# Side-chain replacements in a nanobody against a DUF427 domain-containing protein

The target, a DUF427 domain-containing protein, is represented by this sequence: MQAIWNDTVIAESDDTVVVEGNHYFPIDSIKKEYFEKTDMTSFCGWKGMANYYSVTVNGKTNKDCAWYYAEPNDAAMKIKDMVAFWNGVEVK

The starting binder is a 116-residue nanobody (VHH): QLQLVESGGGLVQAGGSLRLSCTASGSLQWIGWFRQGPGKEREFVAVIDSVDGSTYYVDSVKGRFTISRDNAKNTLYLQMNSLKSEDTAVYYCAAALRNSPPREYWGKGTRVTVSS

The site spans strands and loops of the target. It comprises Val19 to Gly21, Met40, Ser42 to Lys47, Ala50, Tyr52, Trp67, Tyr69, Ala75, Lys78 and Trp86. Numbering is sequential along each chain and follows no antibody scheme.

All structures and binding outcomes here are computed, not measured. Each mutant is made from, and compared with, the parent sequence, meaning the best nanobody so far. Residues belong to the nanobody unless assigned to the target.

## 1. Trp30Asn and Pro101Leu

The mutant carrying Trp30Asn and Pro101Leu is predicted to bind worse than the starting nanobody, which remains the parent sequence. Neither molecule can be placed reliably on the target, so contacts cannot explain the difference.

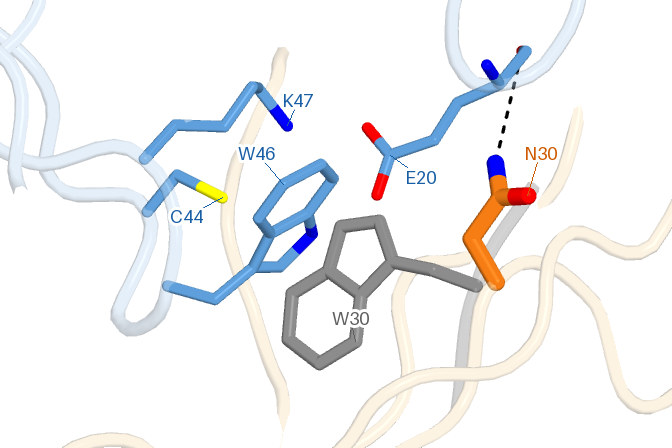
Trp30Asn is shown with the old side chain in gray, the new one in orange and target residues Glu20, Cys44, Trp46 and Lys47 in blue. Throughout, dashed lines are the polar contacts of just the one model drawn; only those that persist from model to model count as bonds in the text.

## 2. Asp49Asn and Pro101Ile

With Asp49Asn and Pro101Ile, the nanobody is predicted to bind worse, and the pair is set aside. One replacement removes a charge and the other frees the backbone from a proline ring, but no dependable binding geometry emerges.

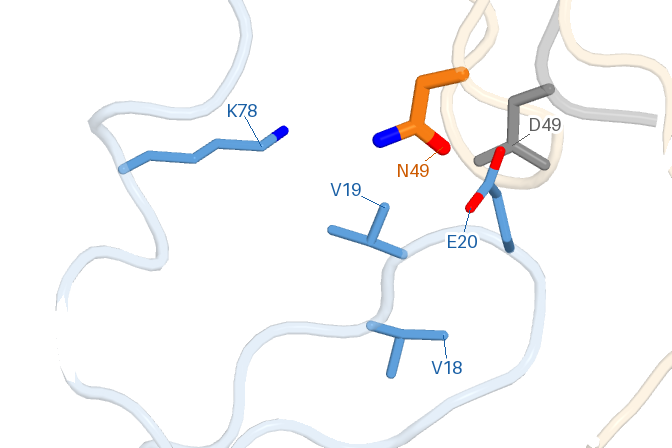
Asp49Asn is shown with target Val18, Val19, Glu20 and Lys78.

## 3. Ala96Tyr, Pro101Ile and Glu104Asp

Combining Ala96Tyr, Pro101Ile and Glu104Asp gives a mutant that is predicted to bind better and becomes the parent sequence. A well-defined complex now appears. Tyr96 hydrogen-bonds to target Glu20 and Lys47 and rests against target Glu20 and Cys44. Ile101 meets a hydrophobic patch formed by target Met40, Tyr52 and Trp86. Asp104 lies against target Cys44 and hydrogen-bonds to the backbone of target Gly45.

Nonpolar burial combined with directional hydrogen bonds plausibly fixes the orientation, although no single replacement can be credited.

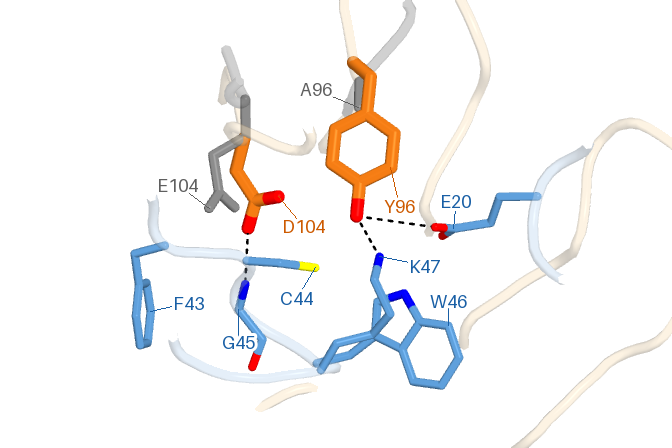
Glu104Asp and Ala96Tyr appear with target Glu20 and Phe43 to Lys47.

## 4. Gln29Ala, Trp30Ala and Val51Met

The Gln29Ala, Trp30Ala and Val51Met mutant is predicted to bind about as well as the parent sequence, which is retained. Ala29 loses the hydrogen bond from Gln29 to the backbone of target Glu20, and position 30 has no persistent contact before or after. Position 51 shifts from target Gly21 to target Glu20, while Phe44 leaves target Ala75. The lost contacts may be minor, or compensated.

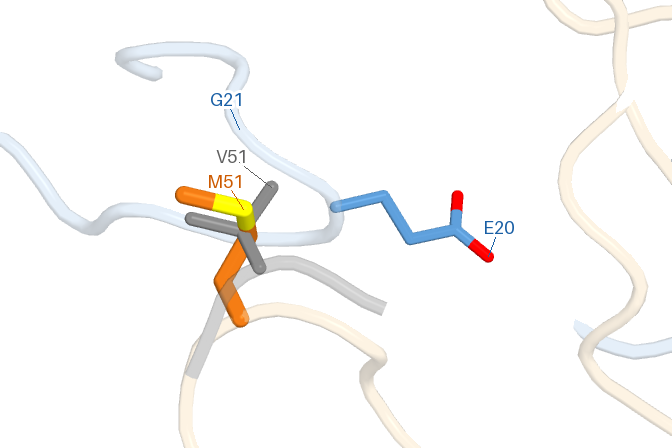
Val51Met is drawn beside target Glu20 and Gly21.

## 5. Val47Gly, Tyr56Phe and Tyr96Phe

After Val47Gly, Tyr56Phe and Tyr96Phe, predicted binding is far worse, and the mutant has no reliable placement. In the parent sequence, Val47 touches target Trp46, Tyr56 touches target Ala75, and Tyr96 hydrogen-bonds to target Glu20 and Lys47. Glycine removes a nonpolar side chain and each phenylalanine lacks a hydroxyl, so lost packing, lost hydrogen bonds or both may be responsible.

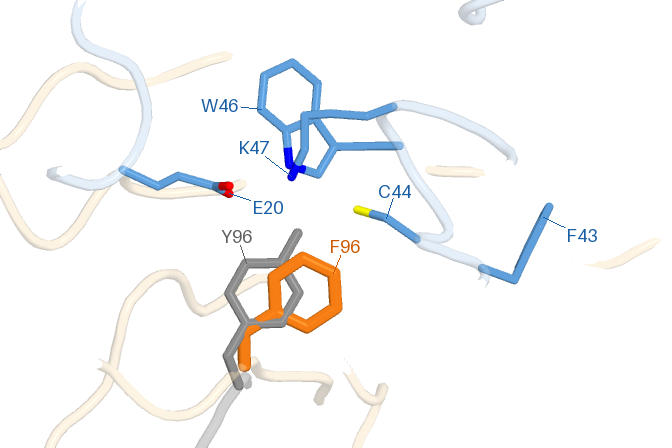
Tyr96Phe is overlaid on the earlier design's pose, with target Glu20, Cys44, Trp46 and Lys47.

## 6. Val51Ser, Tyr56Ile and Pro102Trp

A nanobody bearing Val51Ser, Tyr56Ile and Pro102Trp is predicted to bind far worse, and its orientation becomes uncertain. Pro102 had rested against target Trp67 while its backbone hydrogen-bonded to target Ser42, an arrangement that bulky tryptophan may disrupt. The contacts of Val51 with target Gly21 and of Tyr56 with target Ala75 are also at stake.

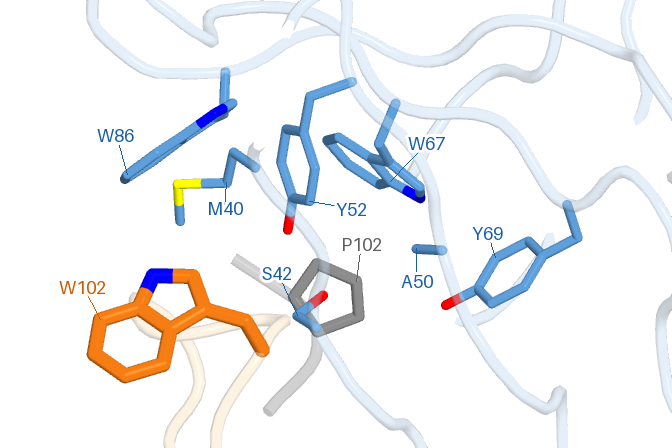
Pro102Trp appears among target residues including Ser42, Tyr52, Trp67 and Tyr69.

## 7. Tyr96Arg and Asp104Thr

Tyr96Arg with Asp104Thr yields far worse predicted binding and no well-defined complex. Both former residues adjoined target Cys44. Arginine could in principle pair with target Glu20 but lacks tyrosine's aromatic ring, and threonine may not reproduce the hydrogen bond from Asp104 to the backbone of target Gly45.

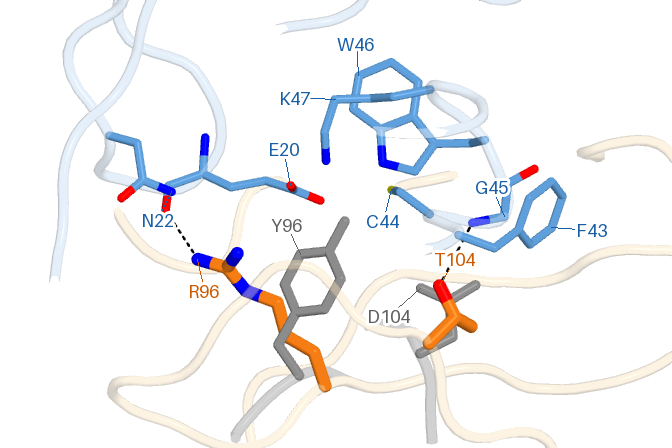
Tyr96Arg and Asp104Thr are shown with target Glu20, Cys44, Gly45 and Lys47.

## 8. Val51Leu, Pro102Leu and Arg103Gln

The combination of Val51Leu, Pro102Leu and Arg103Gln is predicted to bind far worse, without a settled position on the target. Val51 had touched target Gly21, and Arg103 only grazed target Thr41 to Phe43. Losing the proline that engages target Ser42 and Trp67 is a plausible cause, though it is not isolated.

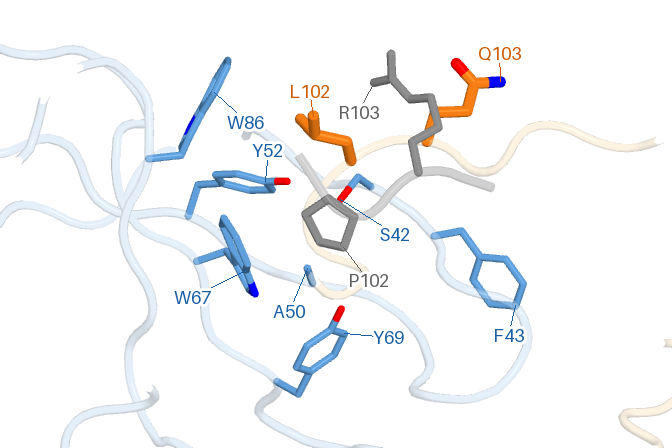
Pro102Leu and Arg103Gln are overlaid on the earlier design's pose, with target Ser42, Phe43 and Trp67.

## 9. Asp49Glu, Arg103Lys and Asp104Glu

Asp49Glu, Arg103Lys and Asp104Glu all preserve charge, yet the mutant is predicted to bind far worse and cannot be positioned reliably. Asp49 and Asp104 had hydrogen-bonded to the target backbone at Glu20 and Gly45, respectively, whereas Arg103 was peripheral. Such bonds depend on precise reach, and glutamate's extra methylene may overshoot.

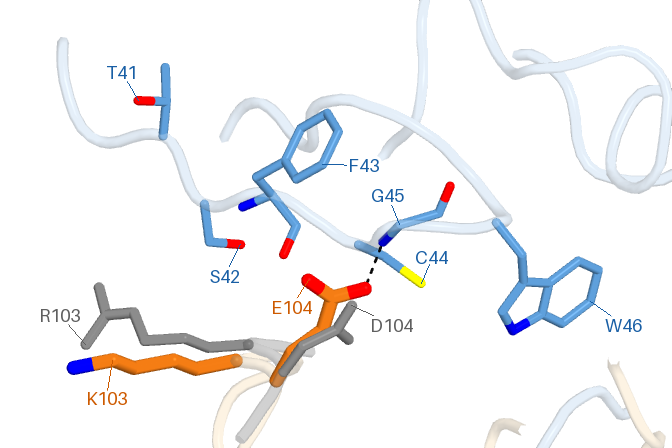
Asp104Glu and Arg103Lys are drawn with target Thr41 to Trp46.

## 10. Gln29Ala, Trp30Ala and Ser50Leu

With Gln29Ala, Trp30Ala and Ser50Leu, the nanobody is predicted to bind far better and becomes the parent sequence. Both alanines sit against target Glu20, where Gln29 had bonded to the backbone and Trp30 had made no lasting contact. Tyr56 gains contact with target Trp46 and a hydrogen bond to target Lys78. Tyr96 also reaches target Trp46, giving up its packing against target Glu20 and its bond to target Lys47.

Leu50, like the serine before it, has no stable target contact. Since the same alanines brought no gain alongside Val51Met in mutant 4, leucine may help indirectly, perhaps by shaping its loop.

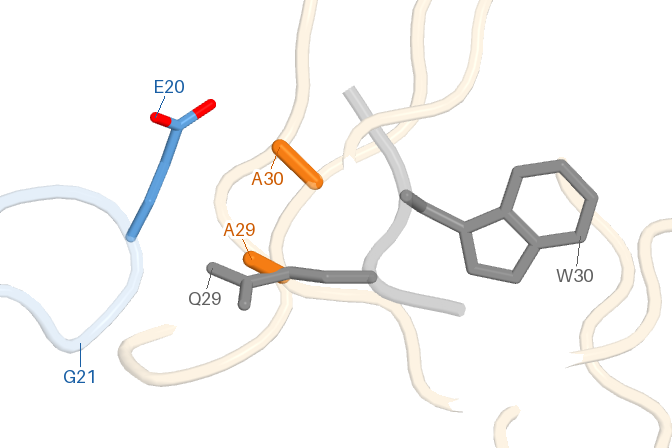
Gln29Ala and Trp30Ala appear beside target Glu20 and Gly21.

## 11. Asp49Glu, Val51Ile and Ile101Pro

Introducing Asp49Glu, Val51Ile and Ile101Pro makes predicted binding far worse and leaves the complex undefined. Proline probably cannot cover target Met40, Tyr52 and Trp86 as isoleucine did. The other two replacements enlarge side chains already in contact with the target's Glu20 and Gly21 segment and may add to the loss.

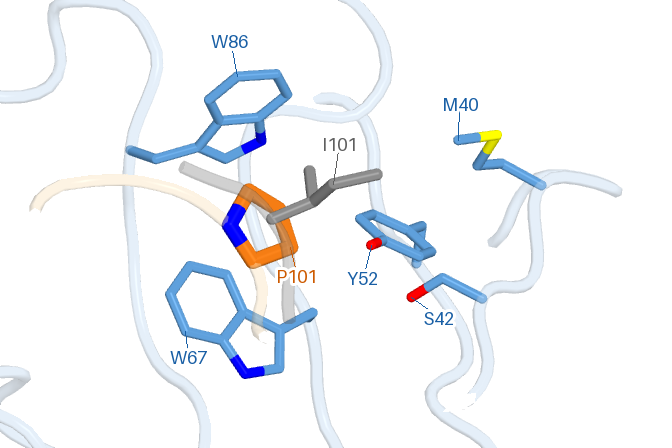
Ile101Pro is shown with target Met40, Ser42, Tyr52, Trp67 and Trp86.

## 12. Ile31Met and Val51Met

The Ile31Met and Val51Met mutant is predicted to bind better, and both replacements pass into the parent sequence. Met51 touches target Glu20 and Gly21 just as valine did, and position 31 makes no sustained contact in either form. The contacts therefore do not explain the gain.

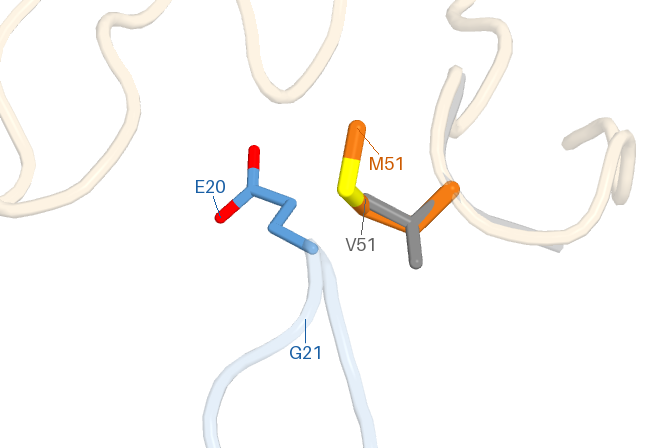
Val51Met is shown with target Glu20 and Gly21.

## 13. Ala29Glu, Tyr96Ala and Arg103Lys

Carrying Ala29Glu, Tyr96Ala and Arg103Lys, the nanobody is predicted to bind far worse. Glu29 hydrogen-bonds to target Asn22 but brings a negative charge close to target Glu20, which probably repels it. Ala96 loses tyrosine's contacts with target Cys44 and Trp46, and Phe34 also parts from that tryptophan. Lys103, like arginine, only brushes target Phe43.

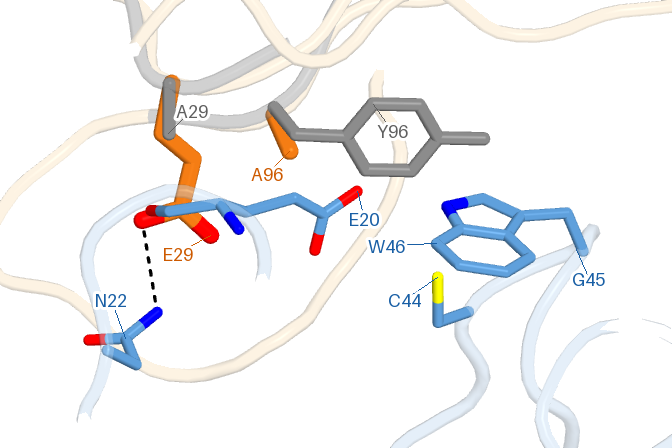
Ala29Glu and Tyr96Ala are drawn with target Glu20, Asn22, Cys44 and Trp46.

## 14. Ala29Glu and Tyr96Ala

A mutant with just Ala29Glu and Tyr96Ala is predicted to bind far worse than the parent sequence. The like charges meet again at target Glu20, and the same contacts with target Cys44 and Trp46 disappear. Arg103Lys is thus unnecessary for a large loss, although charge repulsion and lost aromatic packing cannot be separated.

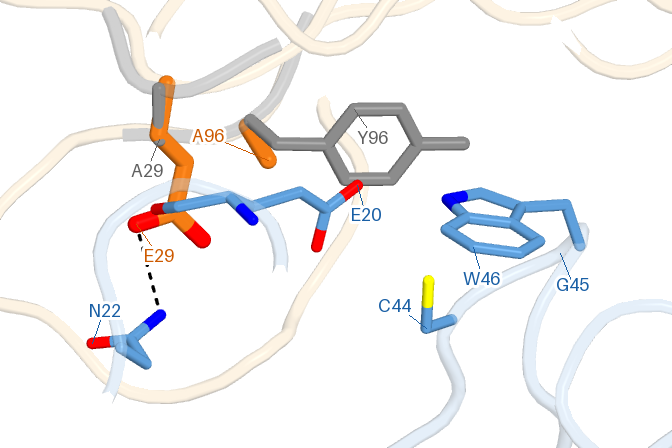
Ala29Glu and Tyr96Ala appear with target Glu20, Asn22 and Cys44 to Trp46.

## 15. Tyr56Ala, Ile101Met and Pro102Phe

Together, Tyr56Ala, Ile101Met and Pro102Phe give far worse predicted binding. Ala56 still touches target Ala75 but no longer reaches target Trp46 or Lys78. Phe102 takes over the target's Met40, Tyr52 and Trp86 patch, Met101 moves to target Trp67, and the backbone hydrogen bond to target Ser42 is lost. Neither this rearranged packing nor a new contact between Phe44 and target Ala75 appears to compensate.

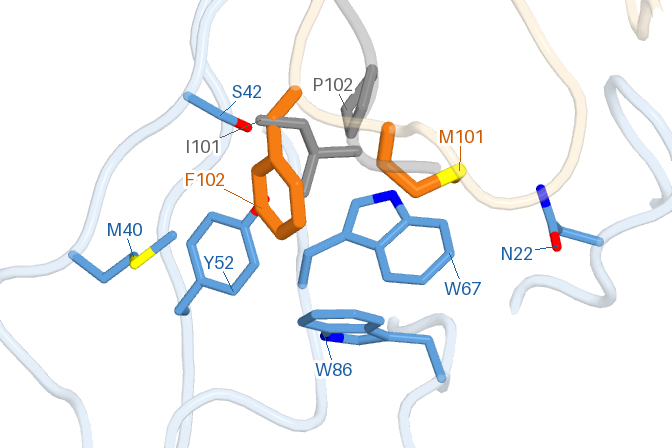
Pro102Phe and Ile101Met are shown with target Met40, Tyr52, Trp67 and Trp86, with the old binder overlaid on the new pose.

## 16. Asp49Leu and Pro102Leu

The Asp49Leu and Pro102Leu mutant is predicted to bind far worse and lacks a dependable orientation. A leucine side chain cannot make the hydrogen bond from Asp49 to the backbone of target Glu20. At position 102, leucine may loosen the loop that held proline against target Ser42, Trp67 and Tyr69.

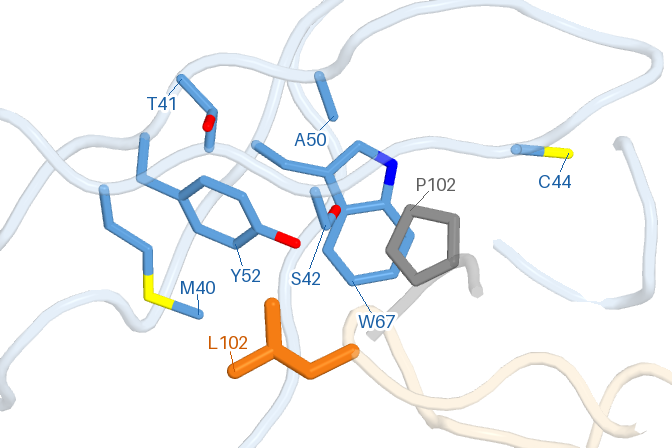
Pro102Leu is overlaid on the earlier design's pose, with target Ser42, Tyr52 and Trp67.

## 17. Ala29Glu, Met51Ile and Tyr96Ala

When Ala29Glu, Met51Ile and Tyr96Ala are combined, the nanobody is predicted to bind far worse. Ile51 preserves the contacts with target Glu20 and Gly21, and Asp104 gains a backbone-to-backbone hydrogen bond with target Phe43. These seem insufficient to offset the charge of Glu29 beside target Glu20 and the loss of tyrosine from target Cys44 and Trp46.

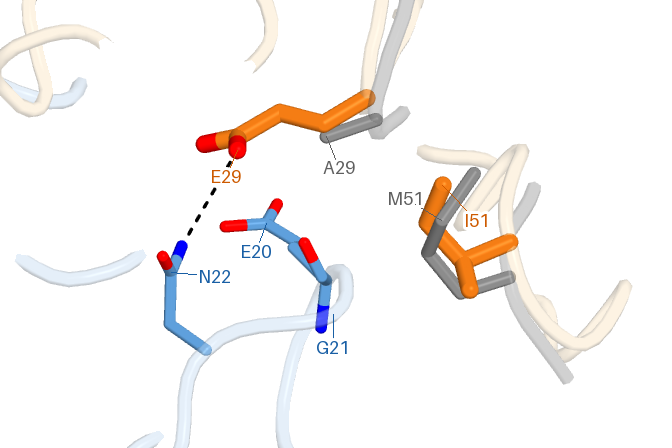
Met51Ile and Ala29Glu appear beside target Glu20, Gly21 and Asn22.

## 18. Val47Leu, Pro102Lys and Asp104Trp

Val47Leu, Pro102Lys and Asp104Trp produce a mutant predicted to bind far worse, with no trustworthy placement. Leucine may crowd target Trp46, where valine fitted, and lysine would bring charge toward target Trp67 and Tyr69. Tryptophan lacks the compact carboxylate that bonded to the backbone of target Gly45.

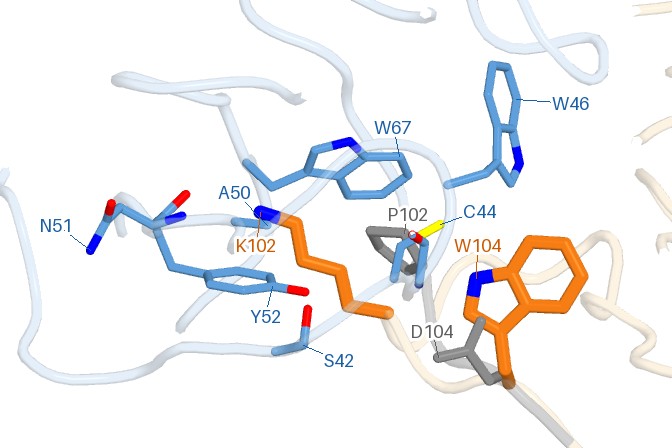
Pro102Lys and Asp104Trp are overlaid on the earlier design's pose, with target Ser42, Cys44, Gly45 and Trp67.

## 19. Met51Asn, Pro102Ile and Asp104Trp

With Met51Asn, Pro102Ile and Asp104Trp, the nanobody is predicted to bind far worse, and no clear complex forms in the model. Asparagine is shorter and more polar than the methionine that lay against target Glu20 and Gly21. Isoleucine keeps position 102 nonpolar but lacks proline's constraint, and tryptophan probably forfeits the bond to target Gly45. Any of these could contribute.

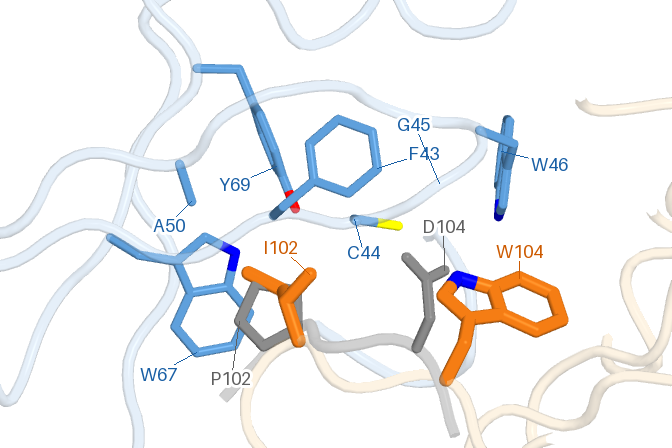
Pro102Ile and Asp104Trp are drawn with target Cys44, Gly45, Trp67 and Tyr69.

## The resulting nanobody and the target's preferences

The best design is mutant 12, which is predicted to bind far better than the starting nanobody and has a confidently modelled interface. It carries Gln29Ala, Trp30Ala, Ile31Met, Ser50Leu, Val51Met, Ala96Tyr, Pro101Ile and Glu104Asp.

Its sequence is: QLQLVESGGGLVQAGGSLRLSCTASGSLAAMGWFRQGPGKEREFVAVIDLMDGSTYYVDSVKGRFTISRDNAKNTLYLQMNSLKSEDTAVYYCAAYLRNSIPRDYWGKGTRVTVSS

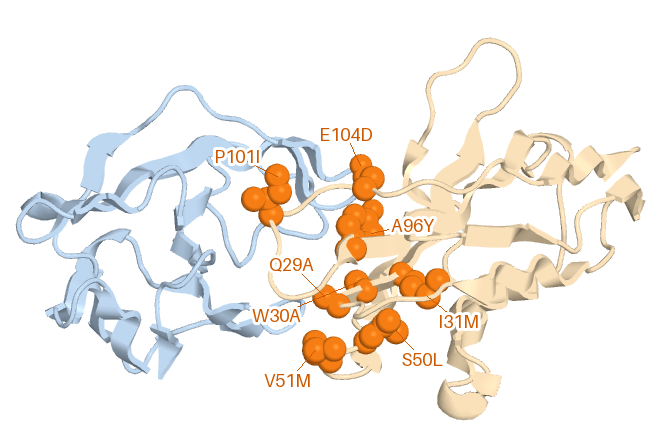
The whole final complex is shown with the target in pale blue, the binder in pale orange and the side chains that differ from the start as orange spheres.

Because replacements always came in groups, preferences at single positions are inferences. Around target Cys44 to Trp46, the predictions favor aromatic and nonpolar side chains: Phe34, Phe44, Val47, Tyr56 and Tyr96, with Tyr56 also hydrogen-bonding to target Lys78. They favor isoleucine at 101 against target Met40, Tyr52 and Trp86, and proline at 102 against target Ser42, Trp67 and Tyr69. Short aspartates at 49 and 104 suit the target backbone at Glu20 and Gly45. Near target Glu20, small neutral residues fit at 29 and 30 and methionine fits at 51, while Met31 and Leu50 may help indirectly.

The predictions disfavor combinations that replace Pro102, lengthen or neutralize either aspartate, remove the tyrosines at 56 or 96, or put a negative charge at position 29 beside target Glu20.